Engineer: What is the target?

Analyst: A VOC domain-containing protein from an Acidimicrobiia bacterium, possibly just one domain of it. The site spans strand residues and neighbouring loops.

Engineer: The target sequence is MAAPVVHVEVRGLDEGALAAFYRDIFGWERNESLSIGSYSVAEIGAGDLTAATGPVPDWSARSVTFYIQVDDIEETLQRIEAAGGARVMPRTVGPDFGSKHILVFTKFVDPAGNVVGLVETPRS

The starting nanobody is QVQLQESGGGLVQAGGSLRLSCAASGTLGSIYSMGWYRQAPGKEREFVATIFSDGSTKYADSVKGRFTISRDNAKNTVYLQMNSLKPEDTAVYYCAVSLDGYFLDLYWGQGTQVTVSS

Predicted starting complex, target first:
């Protein structure tokens, strides 16, 4: 079965305006329990996806990426490297915001140079 | 290029306190968040605490009430005050900085050892 995308991320220099744009046009309502600071998280779809707007550093203009859920990040990173991708960061256990999707994560670079995220399948 | 220098680690008896510091330097731009992760031998690197540019904080449940994170924006420095230390707090503590993200794009320091004896 194809690995699902479970989180999408849109970032920009004026993250407040960006958050309002996606809220007003697409209904991405900030979920306060999943959000912190200027990183705004909404539950979207049938509740099986989250979407975020957030900041970038001053020297960057924008970023769009997504997070694919896999059962084993380290095994997946090995397969990515064998297929022409590259690791960006180690497998990391992050803060528990109560998200169903995002606790154990990493990022990789695909063969075309896109930065894409991985999250590990959560436990019940 | 981002450079992070941790200090303040060491050996302490259970119930004791330590204060960690991490100074960020290099090509920084705006620092979105500064925080701490830890890794014990044979374990995954895990979140401890972070402080965001708006002053908001987040803590791992295992350290809430015992650890306090703070930052000095003028010095680009983050601090972790660790009180009521337990043997299970023993780990290498890594400073982590995000320039363009929440907690998902991190730049790491080299780590400082904290050892809590029973």
């Amino acid at each position: 079965m194809a690995a699902p995308v479970v989180h999408v991320e849109v970032r920009g220099l004026d993250e407040g305006a960006l958050a309002a744009f996606y809220r007003d046009i697409f209904g991405w309502e900030r979920n306060e329990s999943l959000s912190i600071g200027s990183y705004s998280v909404a539950e979207i779809g049938a509740g099986d996806l989250t979407a975020a707007t957030g900041p970038v550093p001053d020297w960057s203009a924008r970023s769009v990426t997504f997070y694919i859920q896999v059962d084993d990040i380290e095994e997946t990173l090995q397969r990515i490297e064998a297929a022409g991708g590259a690791r960006v960061m180690p497998r990391t256990v992050g803060p528990d915001f109560g998200s169903k999707h995002i606790l154990v994560f990493t990022k990789f670079v695909d063969p075309a140079g896109n930065v894409v995220g991985l999250v590990e399948t959560p436990r019940s | 290029q981002v450079q992070l220098q941790e200090s303040g680690g060491g050996l302490v008896q259970a119930g004791g306190s330590l204060r960690l510091s991490c100074a960020a330097s290099g090509t920084l731009g705006s620092i979105y968040s500064m925080g701490w992760y830890r890794q014990a031998p044979g374990k995954e690197r895990e979140f401890v605490a972070t402080i965001f540019s708006d002053g908001s904080t987040k803590y791992a449940d295992s350290v809430k009430g015992r650890f306090t994170i703070s930052r000095d924006n003028a010095k680009n420095t983050v601090y972790l005050q660790m009180n009521s230390l337990k043997p299970e707090d023993t780990a290498v503590y890594y400073c982590a900085v995000s320039l363009d993200g929440y907690f998902l794009d991190l730049y790491w320091g080299q780590g400082t050892q904290v050892t809590v004896s029973s």

Analyst: Numbering is sequential along each chain, with no antibody scheme. All structures and outcomes here are computed, not measured.

The binder's framework lies along the target's loop from Arg91 to Pro95, while CDR3 meets hydrophobic patches and the target's Arg11 and Lys107.

Engineer: Does p.Lys58Asn/p.Leu104Arg strengthen or weaken the complex?

Analyst: Weakens it, by prediction. Lys58 in CDR2 lies against the target's Pro95, Asp96 and Phe97, hydrogen-bonding to the Asp96 backbone. Leu104 in CDR3 sits against the target's Tyr67, Ile102 and Phe105. The variant has no reliable pose. Shortening the lysine or putting charge in that hydrophobic patch could each be responsible.

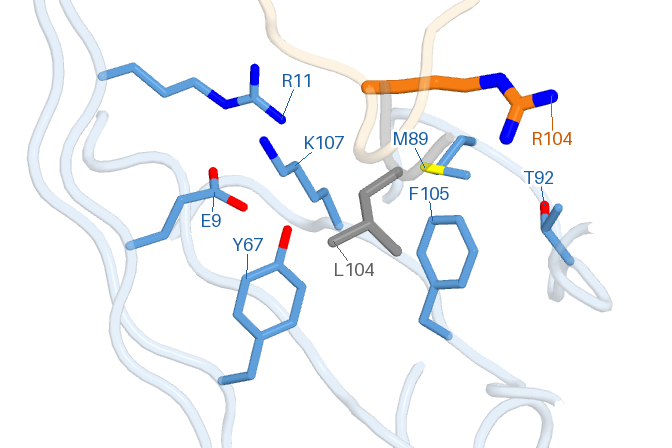
The p.Leu104Arg edit near the target's Tyr67 and Phe105, with the old side chain gray, the new one orange and target residues blue. These views use one predicted model apiece and draw its polar contacts as dashes; the text goes by what most predictions agree on, which may be fewer bonds.

Engineer: Would p.Phe52Tyr/p.Leu99Trp bind more weakly than the best design so far, or more strongly?

Analyst: Much more strongly, the prediction says, so both edits carry forward. In CDR2, Phe52 has no stable contact, whereas Tyr52 meets the target's Ile36. In CDR3, Trp99 rests on the target's Pro57, as leucine does. A broad aromatic ring can stack well on proline, but neither edit can take the credit alone.

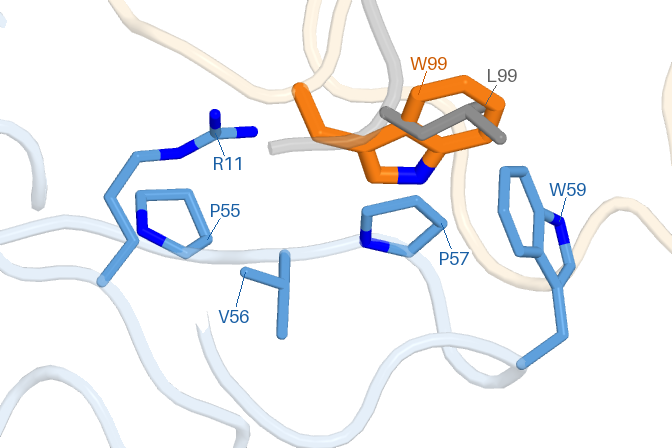
The p.Leu99Trp edit near the target's Pro57 and Trp59, with the old binder overlaid on the new pose.

Engineer: With p.Gly101Ser, would the binder lose grip?

Analyst: No, its predicted grip stays about the same, and glycine remains. In CDR3, Gly101 grazes the target's Ile36, Tyr39 and Phe97. Serine contacts Ile36 and hydrogen-bonds to its backbone. The binder's Trp99 also gains the target's Trp59, but Leu104 loses the target's Tyr67, so the changes may cancel.

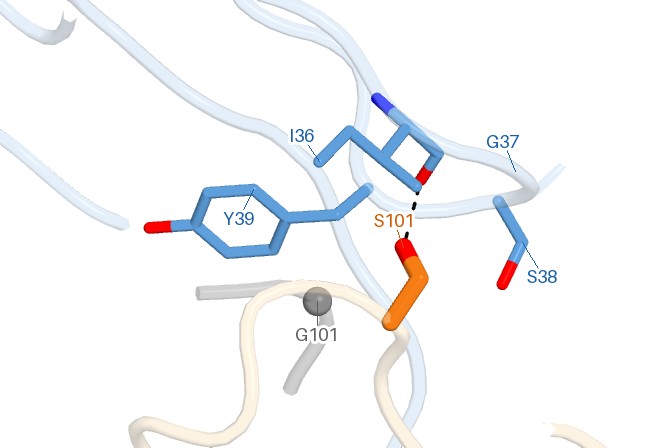
The p.Gly101Ser edit beside the target's Ile36 and Tyr39.

Engineer: Is p.Tyr32His likely to strengthen binding?

Analyst: No, it is predicted to weaken it. Both side chains at this CDR1 position only brush the target's Ile36 and Gly37, so the contacts don't explain the drop.

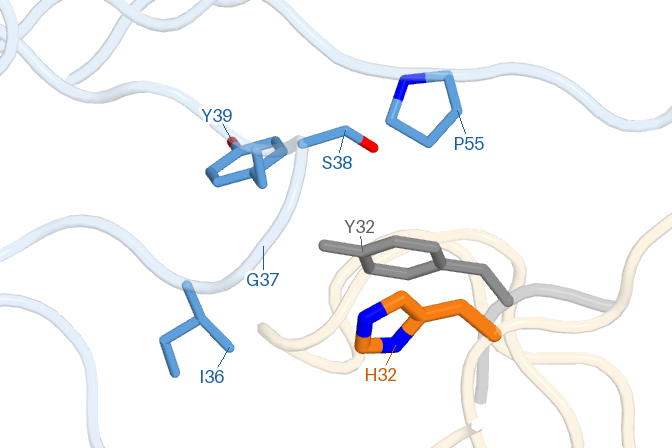
The p.Tyr32His edit near the target's Ile36 and Gly37.

Engineer: What does p.Asp100Gly do to the complex?

Analyst: Weakens it greatly in the model. Asp100 in CDR3 rests against the target's Tyr39, while glycine only skims Arg11, Ile36 and Tyr39. Elsewhere, contacts rearrange, and the binder's Thr27 loses the target's Trp59. Glycine may make CDR3 too flexible, and it removes the charge that pairs with the target's Arg11 in the starting design.

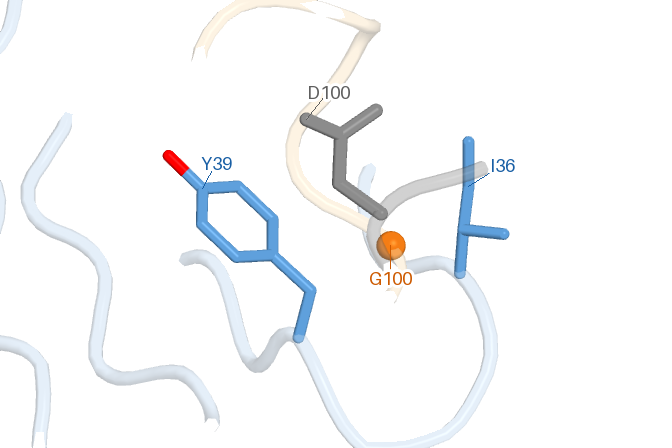
The p.Asp100Gly edit near the target's Ile36 and Tyr39, with the old binder overlaid on the new pose.

Engineer: Would p.Tyr52Phe/p.Tyr102Gly bind more weakly or more strongly?

Analyst: Far more weakly, by prediction. Tyr102 in CDR3 hydrogen-bonds to the target's Leu34 backbone and nestles among target residues including Ile36, Tyr39, Val41, Phe97 and Ile102. Glycine keeps no stable contact. Reverting to Phe52 also trades the target's Ile36 for a faint touch on Phe97. Emptying the space around Tyr102 looks costlier, though the edits come together.

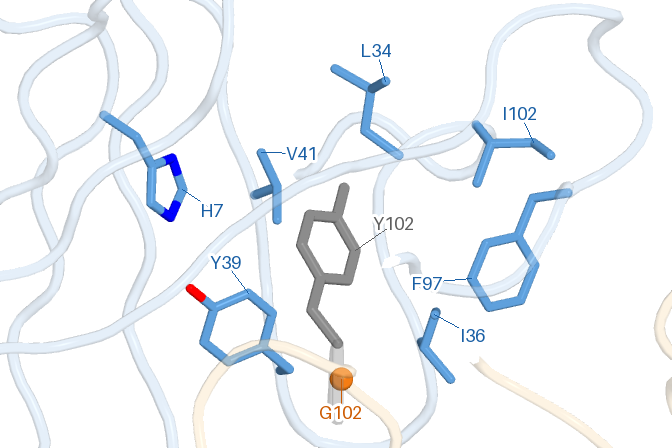
The p.Tyr102Gly edit among the target's Leu34, Ile36, Tyr39 and Phe97.

Engineer: Would p.Tyr52Ile/p.Asp100Glu cost the binder its grip?

Analyst: Yes, its predicted grip loosens sharply. Ile52 still meets the target's Ile36. Glu100 lies against the target's Arg11 instead of Tyr39, and the binder's Thr27 again loses the target's Trp59. Keeping the charge is not enough in this pair. Glutamate's extra length or the missing ring at 52 may be the cause.

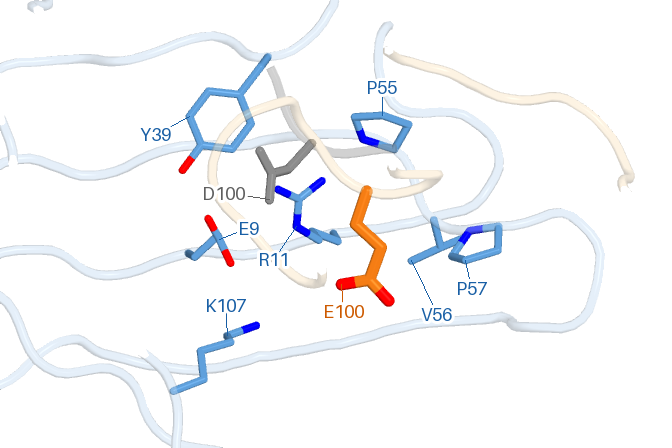
The p.Asp100Glu edit near the target's Arg11 and Tyr39.

Engineer: Is p.Trp99Ser likely to strengthen binding?

Analyst: No, the prediction is weaker binding. Serine keeps the target's Pro57, adds Pro55 and Val56, and hydrogen-bonds to Arg11, while the binder's Thr27 loses its backbone hydrogen bond to the target's Trp59. Those small contacts apparently cannot replace a broad ring against proline.

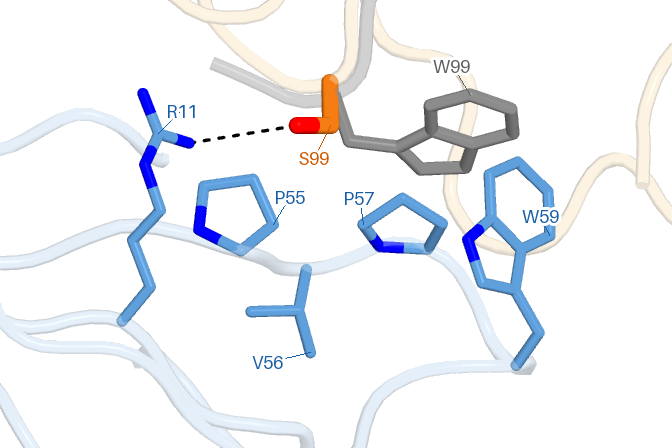
The p.Trp99Ser edit near the target's Arg11, Pro55 and Pro57.

Engineer: Does p.Tyr32Gly/p.Leu104Met strengthen or weaken the complex?

Analyst: Weakens it substantially, as modelled. Gly32 loses tyrosine's light touch on the target's Ile36 and Gly37. Met104 keeps the target's Tyr67 and Phe105, swaps Ile102 for Leu103, and makes a backbone hydrogen bond to Lys107. The binder's Tyr102 also loses the target's Val41. Flexible methionine may fit less snugly, but position 32 is already known to be sensitive.

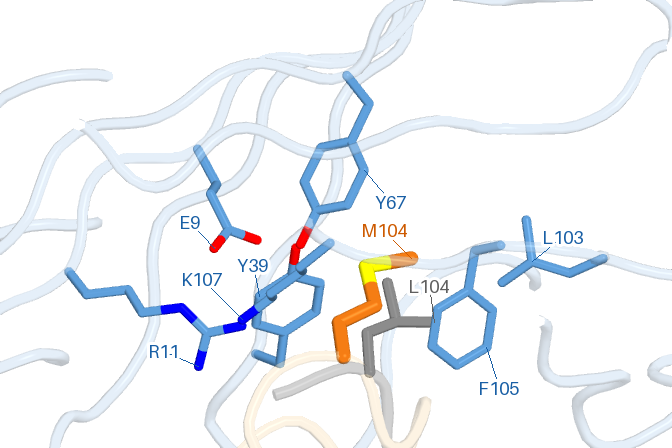
The p.Leu104Met edit near the target's Tyr67, Phe105 and Lys107.

Engineer: Would p.Ser30Asn/p.Leu104Tyr be a weaker or stronger binder?

Analyst: Much weaker, the model suggests. In CDR1, either residue at 30 just grazes the target's Asp58. Tyr104 keeps the target's Tyr67, reaches His7 and makes a backbone hydrogen bond to Lys107, but leaves Ile102 and Phe105. The binder's Phe103 picks up that phenylalanine. Tyrosine may be too bulky for leucine's place, although Asn30 could contribute.

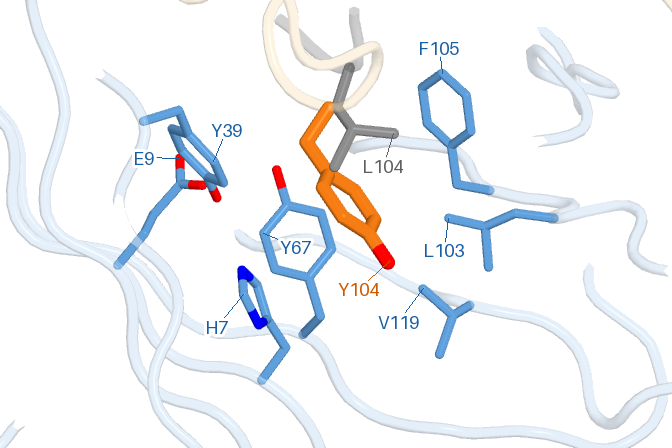
The p.Leu104Tyr edit near the target's His7, Tyr67 and Phe105.

Engineer: Would p.Leu104Asn loosen the grip?

Analyst: Yes, severely, in the prediction. Leucine's contacts with the target's Tyr67, Ile102 and Phe105 give way to no dependable pose. Asparagine is similar in size but polar, so this single edit suggests that the patch needs a hydrophobic partner.

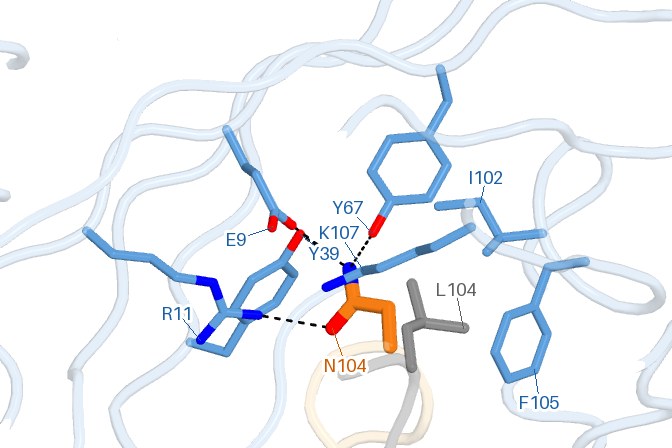
The p.Leu104Asn edit near the target's Tyr67, Ile102 and Phe105.

Engineer: Is p.Trp99Val likely to strengthen binding?

Analyst: No, predicted binding is far weaker. Tryptophan rests on the target's Pro57, while the valine variant cannot be placed reliably. Since valine fares worse than serine, hydrophobicity alone seems insufficient. Its branch near the backbone may suit this loop poorly.

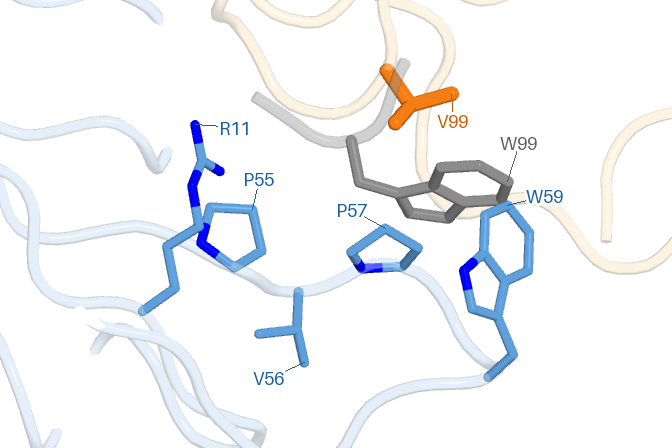
The p.Trp99Val edit near the target's Pro57 and Trp59.

Engineer: Does p.Leu28Ile strengthen or weaken the complex?

Analyst: Strengthens it, by prediction, and this becomes the best design so far. In CDR1, Leu28 has no lasting target contact, and isoleucine merely brushes the target's Asp58. That hardly explains the gain, which might come from a change in loop shape.

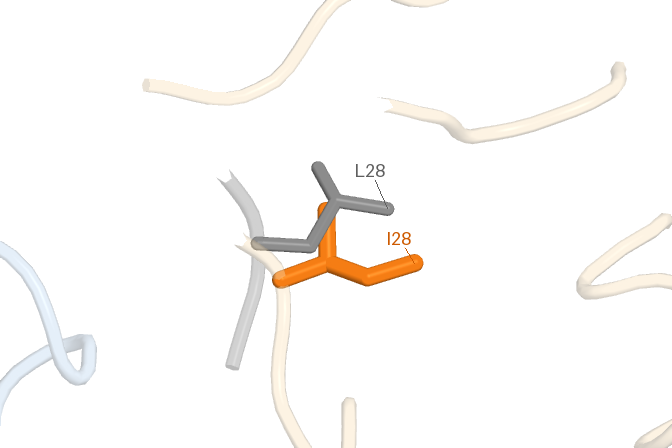
The p.Leu28Ile edit, with no target residue close enough to be drawn.

Engineer: Would p.Leu104Asn/p.Leu106Ile bind more weakly than that design, or more strongly?

Analyst: Far more weakly, as computed. Leu104 now lies against the target's Ile102 and Phe105, with a backbone hydrogen bond to Lys107. Asparagine makes only glancing contacts. Nearby in CDR3, position 106 trades a light touch on the target's Phe105 for one on Thr92. The pose shifts, pulling the framework's Tyr37 off the target's Thr92 and Gly94. This fits the earlier asparagine result, though Ile106's share is unknown.

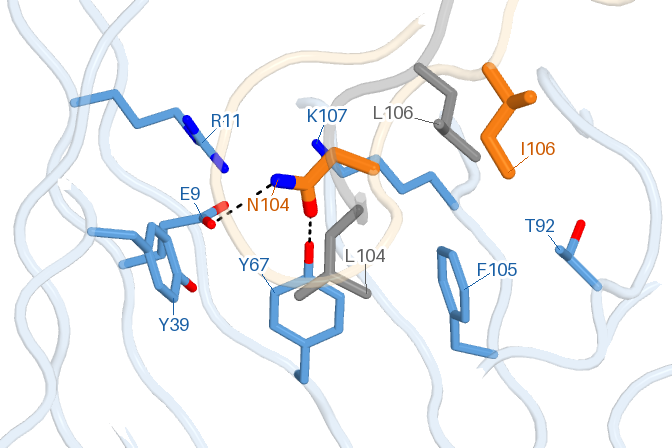
The p.Leu104Asn/p.Leu106Ile edits near the target's Thr92, Phe105 and Lys107.

Engineer: With p.Tyr102Met, would the binder lose grip?

Analyst: Yes, a great deal of its predicted grip. Tyr102 here contacts the target's Ile36, Tyr39 and His101. Methionine keeps Tyr39 but otherwise moves to Phe97 and Ile102. The binder's Tyr32 gains backbone partners in the target's Ile36 and Gly37, yet Asp100 loses its salt bridge to the target's Arg11. The rigid ring may both fill this space and position the loop.

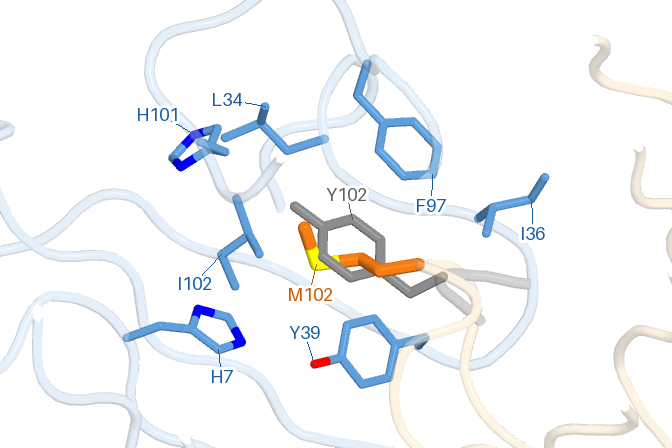
The p.Tyr102Met edit among the target's Ile36, Tyr39 and Phe97.

Engineer: Which design is best overall?

Analyst: The one carrying p.Leu28Ile/p.Phe52Tyr/p.Leu99Trp. It is predicted to bind far better than the start, with moderate confidence in its interface.

Its sequence is QVQLQESGGGLVQAGGSLRLSCAASGTIGSIYSMGWYRQAPGKEREFVATIYSDGSTKYADSVKGRFTISRDNAKNTVYLQMNSLKPEDTAVYYCAVSWDGYFLDLYWGQGTQVTVSS

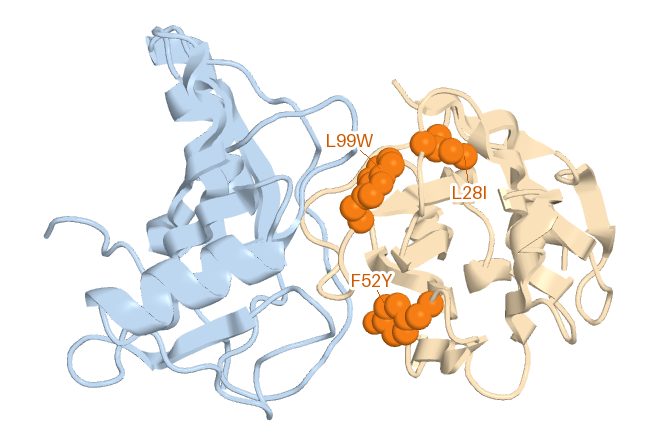
The final complex, with the target pale blue, the binder pale orange and the changed side chains as orange spheres.

Engineer: So what does this target want from a binder?

Analyst: The predictions favor a CDR3 with well-fitted hydrophobic side chains. That means Trp99 over the target's Pro55 to Pro57, aromatic Tyr102 against its Ile36 and Tyr39, and Leu104 against its Ile102 and Phe105. The binder's Asp100 and Asp105 supply negative charges for the target's Arg11 and Lys107, though Asp105 is never varied.

The framework's Tyr37, Glu44, Arg45 and Phe47, also unvaried, hold the target's Pro90 to Pro95 loop, with the binder's Lys58 alongside. The predictions also favor Tyr32 and Ile28, for unclear reasons, and Tyr52, whose gain comes paired with Trp99.

They argue against shrinking the binder's 99, removing the aspartate at 100, losing the ring at 102 or making 104 polar. An extra hydrogen bond or contact does not by itself mean better predicted binding.